# An antibody Fv against a putative endonuclease

A methionine on a helix marks this site on a putative endonuclease from Rhodobacterales. Its flexible, nonpolar side chain meets both the heavy and light chains of an antibody Fv, while charged residues lie close by. All structures and binding effects described here are model predictions, and experiments might show something different.

Target sequence: MSTEILPPALDARRQTGRASYEDGVAAEDGVARHYEGLGARVVARRWRGPGGEIDLVCVQGVDIVFVEVKKAETHDEAAMRLSGTQLARICASAEAWLADHDSGLACARVDLALVDGAGRIAVIENVSLV

Starting Fv: VH: EVQLVESGGGLVKPGGSLRLSCAASGFTFSDYSMHWVRQTPEKRLEWVATINSDGSSTYFPDSVKGRFTISRDNAKNSLYLQMNSLRAEDTAVYYCARSHMDDPDDELYVLDVWGQGTTVTVSS VL: DIVMTQTPLSLSVTPGQPASISCKSSQRLPNSSALVGLNWYLQKPGQSPQLLIYYVERHLSGVPDRFSGSGSGTDFTLKISRVEAEDVGVYYCMQSENHRITFGGGTKVEIK

Predicted structure:
Amino acid sequence: MSTEILPPALDARRQTGRASYEDGVAAEDGVARHYEGLGARVVARRWRGPGGEIDLVCVQGVDIVFVEVKKAETHDEAAMRLSGTQLARICASAEAWLADHDSGLACARVDLALVDGAGRIAVIENVSLV
Amino acid sequence: EVQLVESGGGLVKPGGSLRLSCAASGFTFSDYSMHWVRQTPEKRLEWVATINSDGSSTYFPDSVKGRFTISRDNAKNSLYLQMNSLRAEDTAVYYCARSHMDDPDDELYVLDVWGQGTTVTVSS
Amino acid sequence: DIVMTQTPLSLSVTPGQPASISCKSSQRLPNSSALVGLNWYLQKPGQSPQLLIYYVERHLSGVPDRFSGSGSGTDFTLKISRVEAEDVGVYYCMQSENHRITFGGGTKVEIK
Repeated sequence: MSTEILPPALDARRQTGRASYEDGVAAEDGVARHYEGLGARVVARRWRGPGGEIDLVCVQGVDIVFVEVKKAETHDEAAMRLSGTQLARICASAEAWLADHDSGLACARVDLALVDGAGRIAVIENVSLV
Repeated sequence: EVQLVESGGGLVKPGGSLRLSCAASGFTFSDYSMHWVRQTPEKRLEWVATINSDGSSTYFPDSVKGRFTISRDNAKNSLYLQMNSLRAEDTAVYYCARSHMDDPDDELYVLDVWGQGTTVTVSS
Repeated sequence: DIVMTQTPLSLSVTPGQPASISCKSSQRLPNSSALVGLNWYLQKPGQSPQLLIYYVERHLSGVPDRFSGSGSGTDFTLKISRVEAEDVGVYYCMQSENHRITFGGGTKVEIK
């Protein structure tokens, strides 16, 4: 089945009621396109690790970028949905991914991708634990 | 439009009781943790209670624990603070505030919206 | 509980000049990620507190760029690069470690 791609200008606010799961999938697709536009390649989606699921795994040059996607009406509201506990679990899964897929790449980071109600993307880079 | 409106403040004698209400509108109330914060006459901000989104966890500072109870009715978009055994030092403006959290174990509270407050005066 | 100490208690600032407010915590604020739960609020005269900055340095949408937050560990700073008349009020820092919220004592900013 083809993946449904929503344009960035689509106003998600008019999708009252049942849009929550579909909004999450559309938000992740938009973020994947965002990283691809920056020259990254998406190598995994919704990858299940020991700490939980990672929304996207991207390779950009020598960097491996693990991406957590948060959607809300505003970027601020999306950022406020991040929990420190959730981020620690994502970092545990990222470490497991690296152990399984280590090709000698030198750099890894965790990014937080924020999607607002209009589908606009803002990124907080490198939110990982040390 | 996101809005929080407190009510139920008033004058009460020491040892008395009072119940505050906070009416929420413009957002999905059941997705948010809710808080009571008071401001003393000296303008200090003091946290007094927190309740998570489904009401299963509550938190209080030692100064009010055992005297204050926080509750919510998600069907009515309402938050409550029951204050018992009131003391002069409980005199303050009481605000309700919300925070958005996906994980009930998390402690990164950001109080992004506050009400206008309701005044409680405890005096003989 | 974690005590938050703000200095100075008050500032009287010539319009257009910078201001700096310190917030020090009695313990290191835990950093389970790059996000530390240190937030800044402004209470303008006659109003409720309003959020300015969350997670140490992040502006709430609509907060002017002249506000900047920084810090780590126990030492946090709010700077206003050019104070304007609408910046008058009391500034508070806040943390929420272990679900126990504490605020700084406040810093009153006035125009002289």

Numbering is sequential along each chain, following no antibody scheme. The methionine is target Met80, initially surrounded by heavy His100, Val110 and Asp112 and light Tyr54. Each design is made from, and compared with, the current lead, which at first is the starting Fv.

## The light-chain face and the heavy CDR3 tip

Light Ser33Tyr enlarges a CDR1 residue that grazes target Leu87 and Leu129. With this substitution, predicted binding holds about steady, and the current lead stays. The tyrosine only brushes target Gly84, suggesting that its ring finds little surface to bury.

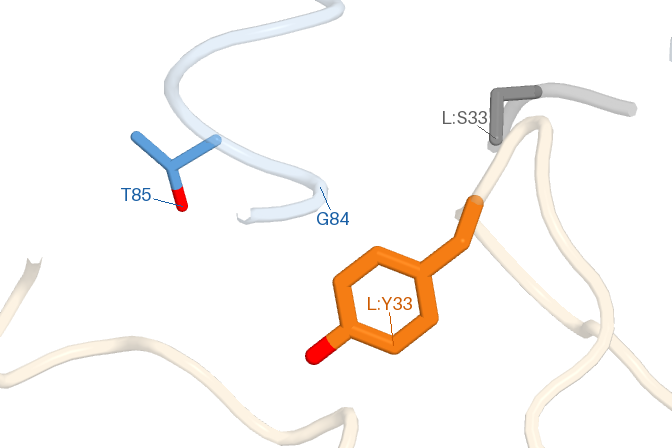
Light Ser33Tyr near target Gly84 and Thr85, with the old binder laid onto the new pose, the old side chain gray, the new one orange and target residues blue. Dashes in these pictures mark polar contacts in a single prediction; the text follows the consensus of the predictions, so the two can differ.

Light Ser33Glu comes paired with light Tyr54Arg. Unlike the peripheral serine, this framework tyrosine hydrogen-bonds to target Asp76 and lies against Asp76, Ala79 and Met80. Should the binder carry both substitutions, its predicted affinity falls sharply, so neither is kept. No reliable pose emerges. Losing the aromatic ring against the helix is a plausible cause, but the two effects cannot be separated.

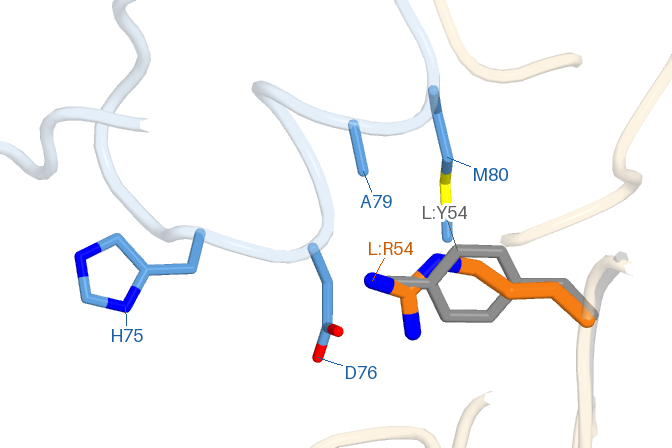
Light Tyr54Arg laid onto the earlier pose, beside target Asp76, Ala79 and Met80.

Heavy Asp106Pro replaces a CDR3 aspartate that touches target Ser83 and hydrogen-bonds to the Gly84 backbone. Upon this substitution, the complex is predicted to form about as readily, and the current lead stands. Proline makes no lasting contact, but heavy Asp105 now bonds to the backbone of target Gly84 and Thr85, apparently compensating for its neighbor.

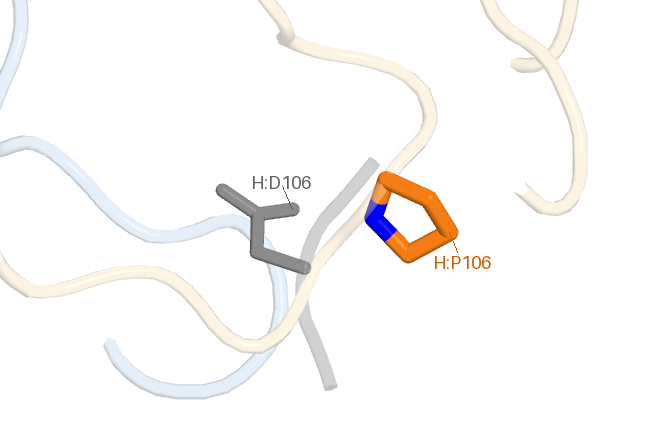
Heavy Asp106Pro, with the old binder laid onto the new pose.

## Light CDR2 along the helix

Light Arg58Gly and Leu60Val trim side chains that rest on target Ile124 and Asp76, respectively. Their computed effect on binding is strongly unfavorable, and the pair is dropped. The Fv has no dependable placement on the target. Lost packing or a more flexible loop could be responsible, though neither substitution is tested alone.

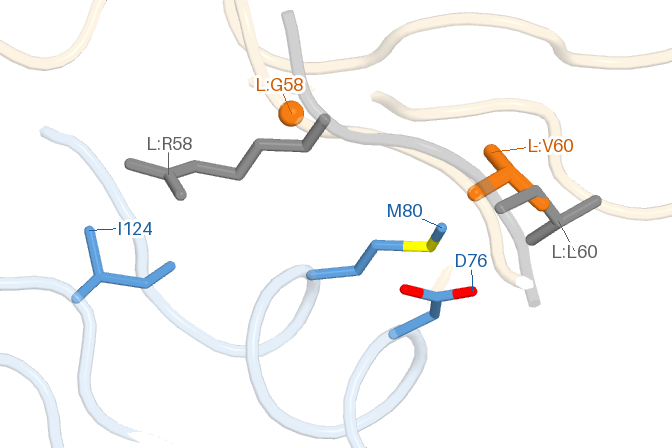
Light Leu60Val and Arg58Gly with target Asp76, Met80 and Ile124.

Light Tyr55Ser shortens a residue that hydrogen-bonds to the backbone of target Ala79. With serine here, predicted binding weakens, so tyrosine stays. Serine has no stable target contact, and light Tyr54 loses its hold on target Asp76 and Ala79, although light Ser61 gains a hydrogen bond to Asp76. The larger side chain probably supplies both reach and support for its neighbor.

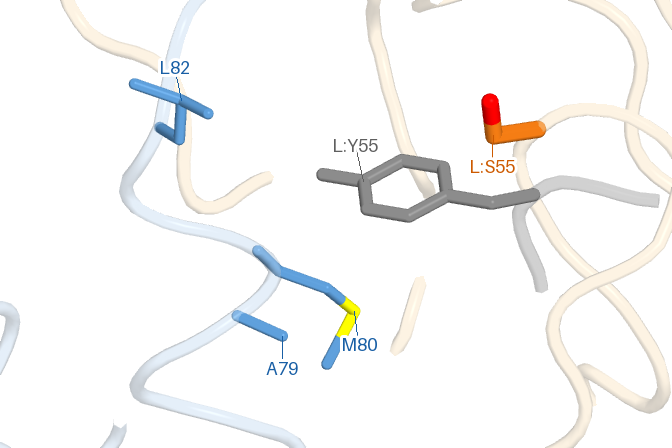
Light Tyr55Ser beside target Ala79, Met80 and Leu82.

## Heavy CDR3 and the flanks of Met80

Heavy His100Leu and light Arg58Asp together alter residues that lie against target Met80 and Ile124, respectively. Should the binder carry both, its affinity is expected to fall steeply, and the current lead is retained. Without a trustworthy pose, contacts cannot explain the loss, and this design alone cannot assign it to either chain.

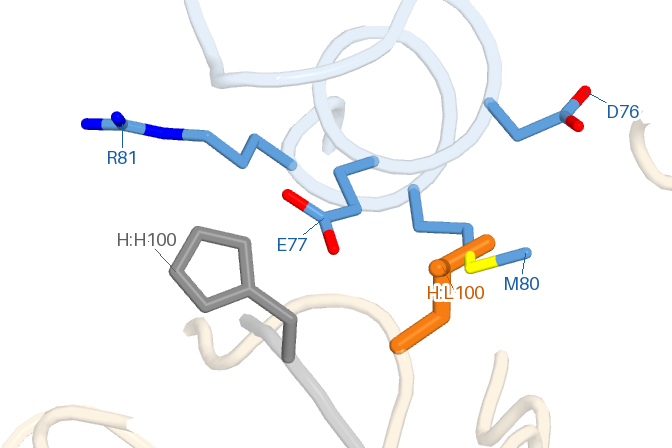
Heavy His100Leu laid onto the earlier pose, near target Glu77, Met80 and Arg81.

Heavy Asp103Gly removes a side chain from a residue that hydrogen-bonds to target Ser83, touches Thr85 and forms a salt bridge with Arg89. Upon this substitution, the modelled complex forms about as readily, and glycine is not adopted. None of those contacts persists. Polar interactions often barely repay the cost of displacing water, which may explain why these are dispensable.

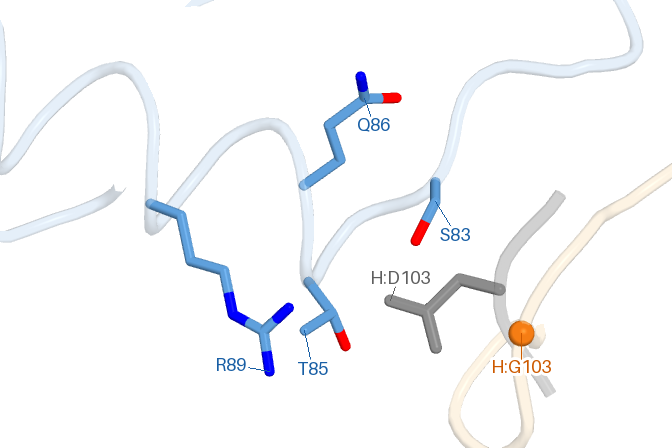
Heavy Asp103Gly with target Ser83, Thr85 and Arg89.

Heavy His100Pro exchanges the histidine against target Met80 for a compact, nonpolar ring. The predicted effect is favorable for binding, and this design becomes the current lead. Proline still rests on Met80, so no new partner explains the gain. Because it restricts backbone rotation, it may help hold CDR3 in a shape that fits the helix.

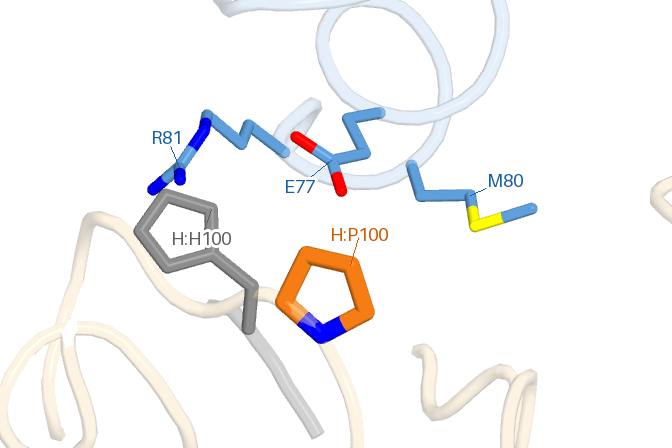
Heavy His100Pro beside target Glu77, Met80 and Arg81.

## The strand at Ile124

Light Arg58Asp, now the only change to the current lead, reverses the charge of the residue lying on target Ile124. With aspartate here, predicted binding weakens greatly, and arginine stays. No convincing pose is found. A short, charged side chain probably makes a poor partner for isoleucine. This substitution could account for the earlier paired loss, leaving the effect of heavy His100Leu unknown.

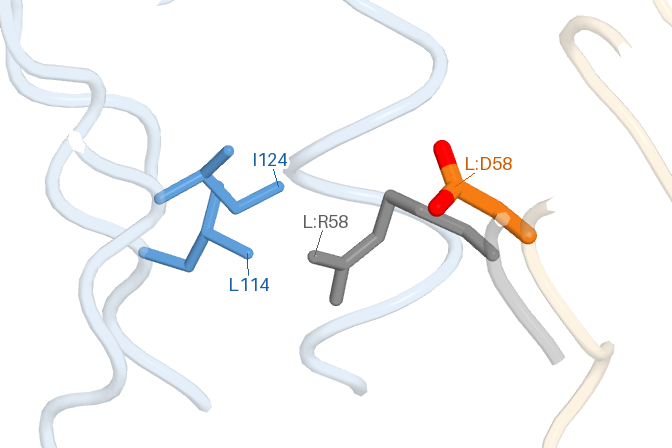
Light Arg58Asp near target Leu114 and Ile124.

Light Arg58Leu replaces the same arginine on target Ile124 with a hydrocarbon side chain. Should the binder carry leucine, its computed affinity holds roughly steady, leaving the current lead in place. Leucine skims target Met1 and Ile124, and light Tyr55 gains a hydrogen bond to the target Leu82 backbone. Positive charge thus seems unnecessary, and arginine may serve mainly through its aliphatic stem.

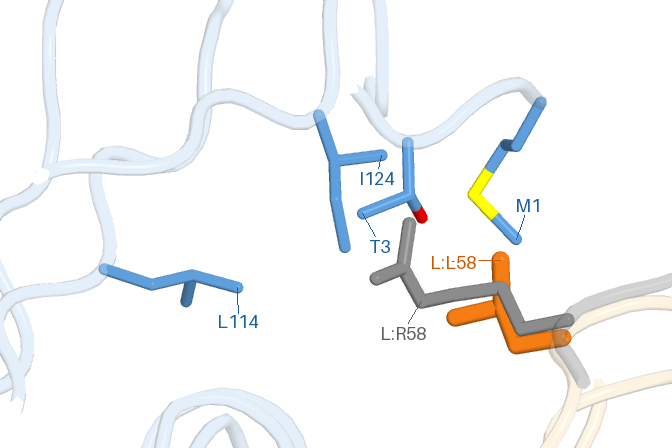
Light Arg58Leu among target Met1, Thr3, Leu114 and Ile124.

## The turn around Ser83

Heavy Asp103Asn neutralizes a residue that, in the current lead, only grazes target Ser83 and Arg89. Upon this substitution, the complex is expected to form about as readily, and it is not carried forward. Asparagine finds no persistent partner. As with glycine, the inference is that this position contributes little.

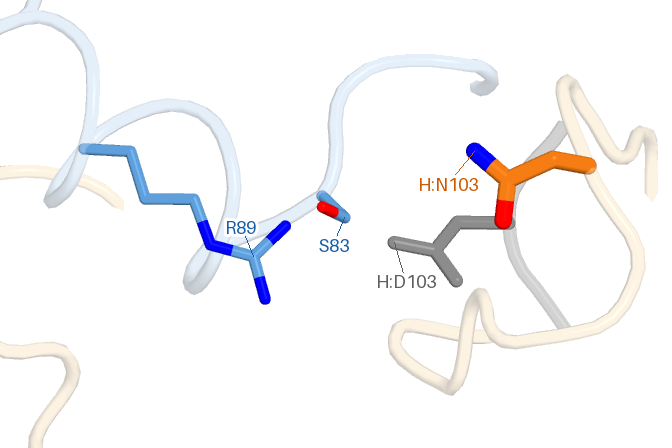
Heavy Asp103Asn near target Ser83 and Arg89.

Heavy Leu108Met puts an unbranched side chain where leucine makes glancing contact with target Leu82. The modelled effect on binding is favorable, and methionine joins heavy Pro100 in the current lead. It settles against target Ser83, while heavy Glu107 gains a hydrogen bond to target Thr85 and light Tyr55 gains one to the target Leu82 backbone. Its length and flexibility may let the surrounding loops seat more closely.

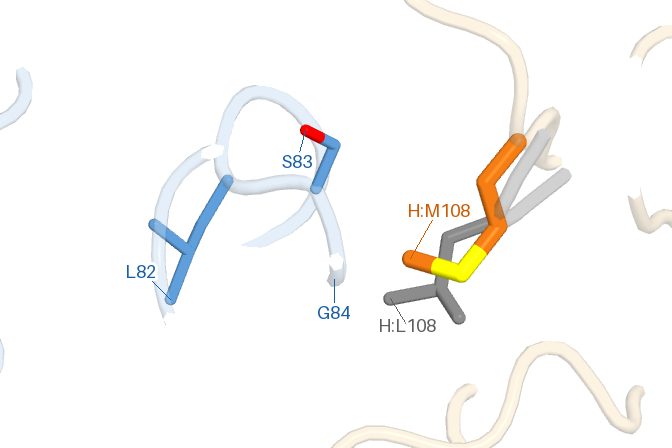
Heavy Leu108Met beside target Leu82, Ser83 and Gly84.

## The helix and its exposed backbone

Heavy Pro100Ile replaces the proline, now nestled against target Glu77 and Met80, with a branched side chain. With isoleucine, predicted binding weakens, so proline remains. Isoleucine touches target Met80 and Arg81, and heavy Asp103 regains its salt bridge to target Arg89. However, hydrogen bonds disappear from heavy Tyr32 to target Glu77, heavy Glu107 to target Thr85, and light Tyr55 to the target Met80 backbone. These scattered losses suggest that proline shapes the interface in a way that nonpolar bulk does not.

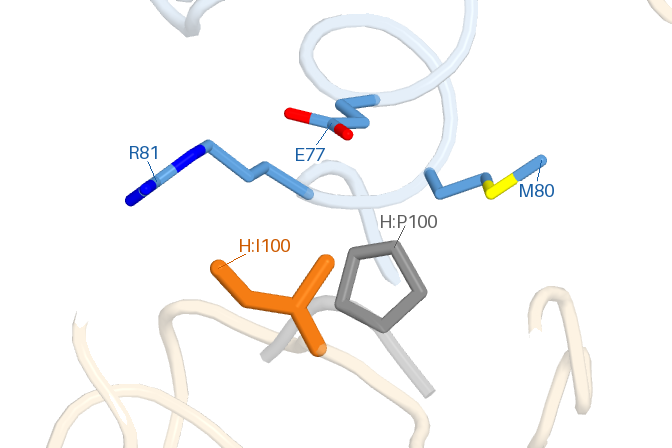
Heavy Pro100Ile with target Glu77, Met80 and Arg81.

Light Tyr55Arg replaces a tyrosine that now leans on target Met80 and hydrogen-bonds to the Met80 and Leu82 backbone. Should the binder carry arginine, its predicted affinity stays about level, and the current lead is unchanged. Arginine preserves these contacts and adds a bond to the target Ala79 backbone. Set beside the serine design, this suggests that a long hydrogen-bond donor suffices, aromatic or not.

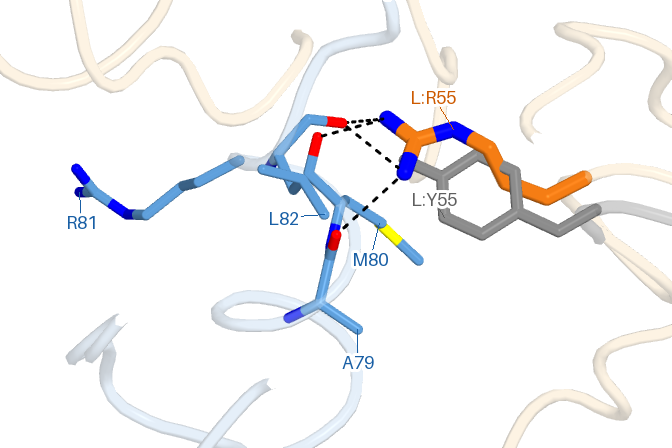
Light Tyr55Arg alongside target Ala79, Met80, Arg81 and Leu82.

## The charged borders

Heavy Asp102Pro is combined with light Leu35Val. The aspartate forms salt bridges with target Lys70 and Arg81, while the leucine covers target Leu82, Ser83 and Gly84. Upon these substitutions, the complex is predicted to form less readily, and both are set aside. Proline touches Arg81 without any charge pairing, and valine reaches only Leu82. Heavy Pro100, Glu107 and Met108 also lose their contacts with target Glu77, Thr85 and Ser83, respectively. The missing charge, the shorter side chain or both could be responsible.

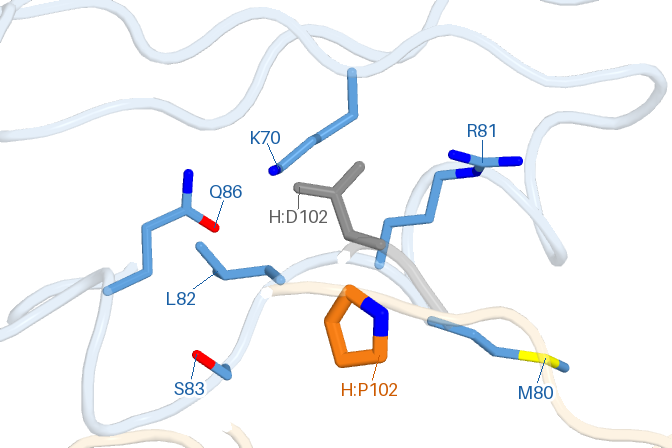
Heavy Asp102Pro near target Lys70, Arg81 and Ser83.

Light His59Arg and Ser61Arg both sit near target Asp76, which the histidine brushes and the serine hydrogen-bonds through its own backbone. Their predicted effect is favorable for binding, and both enter the current lead. The contacts are essentially unchanged and do not explain the gain. Longer-range attraction to the acidic end of the helix is plausible, but neither arginine can be credited individually.

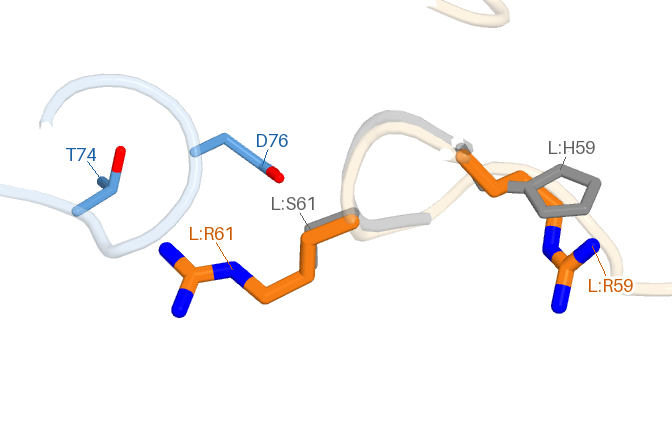
Light Ser61Arg and His59Arg near target Thr74 and Asp76.

## The whole interface

The best design overall carries heavy His100Pro and Leu108Met with light His59Arg and Ser61Arg. Its predicted binding is far better than that of the starting Fv, and its interface is modelled with confidence.

Final Fv: VH: EVQLVESGGGLVKPGGSLRLSCAASGFTFSDYSMHWVRQTPEKRLEWVATINSDGSSTYFPDSVKGRFTISRDNAKNSLYLQMNSLRAEDTAVYYCARSPMDDPDDEMYVLDVWGQGTTVTVSS VL: DIVMTQTPLSLSVTPGQPASISCKSSQRLPNSSALVGLNWYLQKPGQSPQLLIYYVERRLRGVPDRFSGSGSGTDFTLKISRVEAEDVGVYYCMQSENHRITFGGGTKVEIK

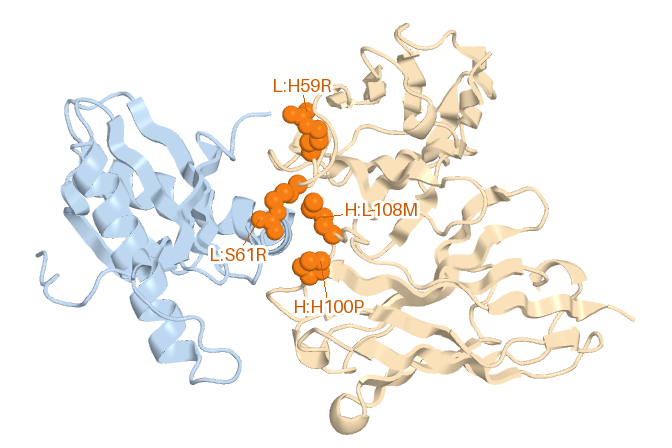
The final complex, with the target pale blue, the binder pale orange and side chains that differ from the start as orange spheres.

The predictions favor a binder that encloses target Met80 with both chains, using heavy Pro100, Val110 and Asp112 and light Tyr54 and Tyr55. Proline is preferred to histidine or isoleucine at heavy 100, and flexible methionine to leucine at heavy 108, beside target Ser83. Light 55 appears to need a long donor, tyrosine or arginine, to reach the target backbone. Light 58 suits an aliphatic stretch, from arginine or leucine, facing target Ile124.

Around this core, the favored design matches charges: heavy Arg98 meets target Glu77, heavy Asp102 meets target Lys70, and the arginine pair at light 59 and 61 lies near target Asp76. Light 33 and heavy 103 and 106 tolerate the single substitutions tried, without predicted gain.

The predictions argue most clearly against aspartate at light 58, and also against serine at light 55. Light Leu35, Tyr54 and Leu60 and heavy Asp102 are prudent to keep, although the evidence against replacing them comes only from paired substitutions.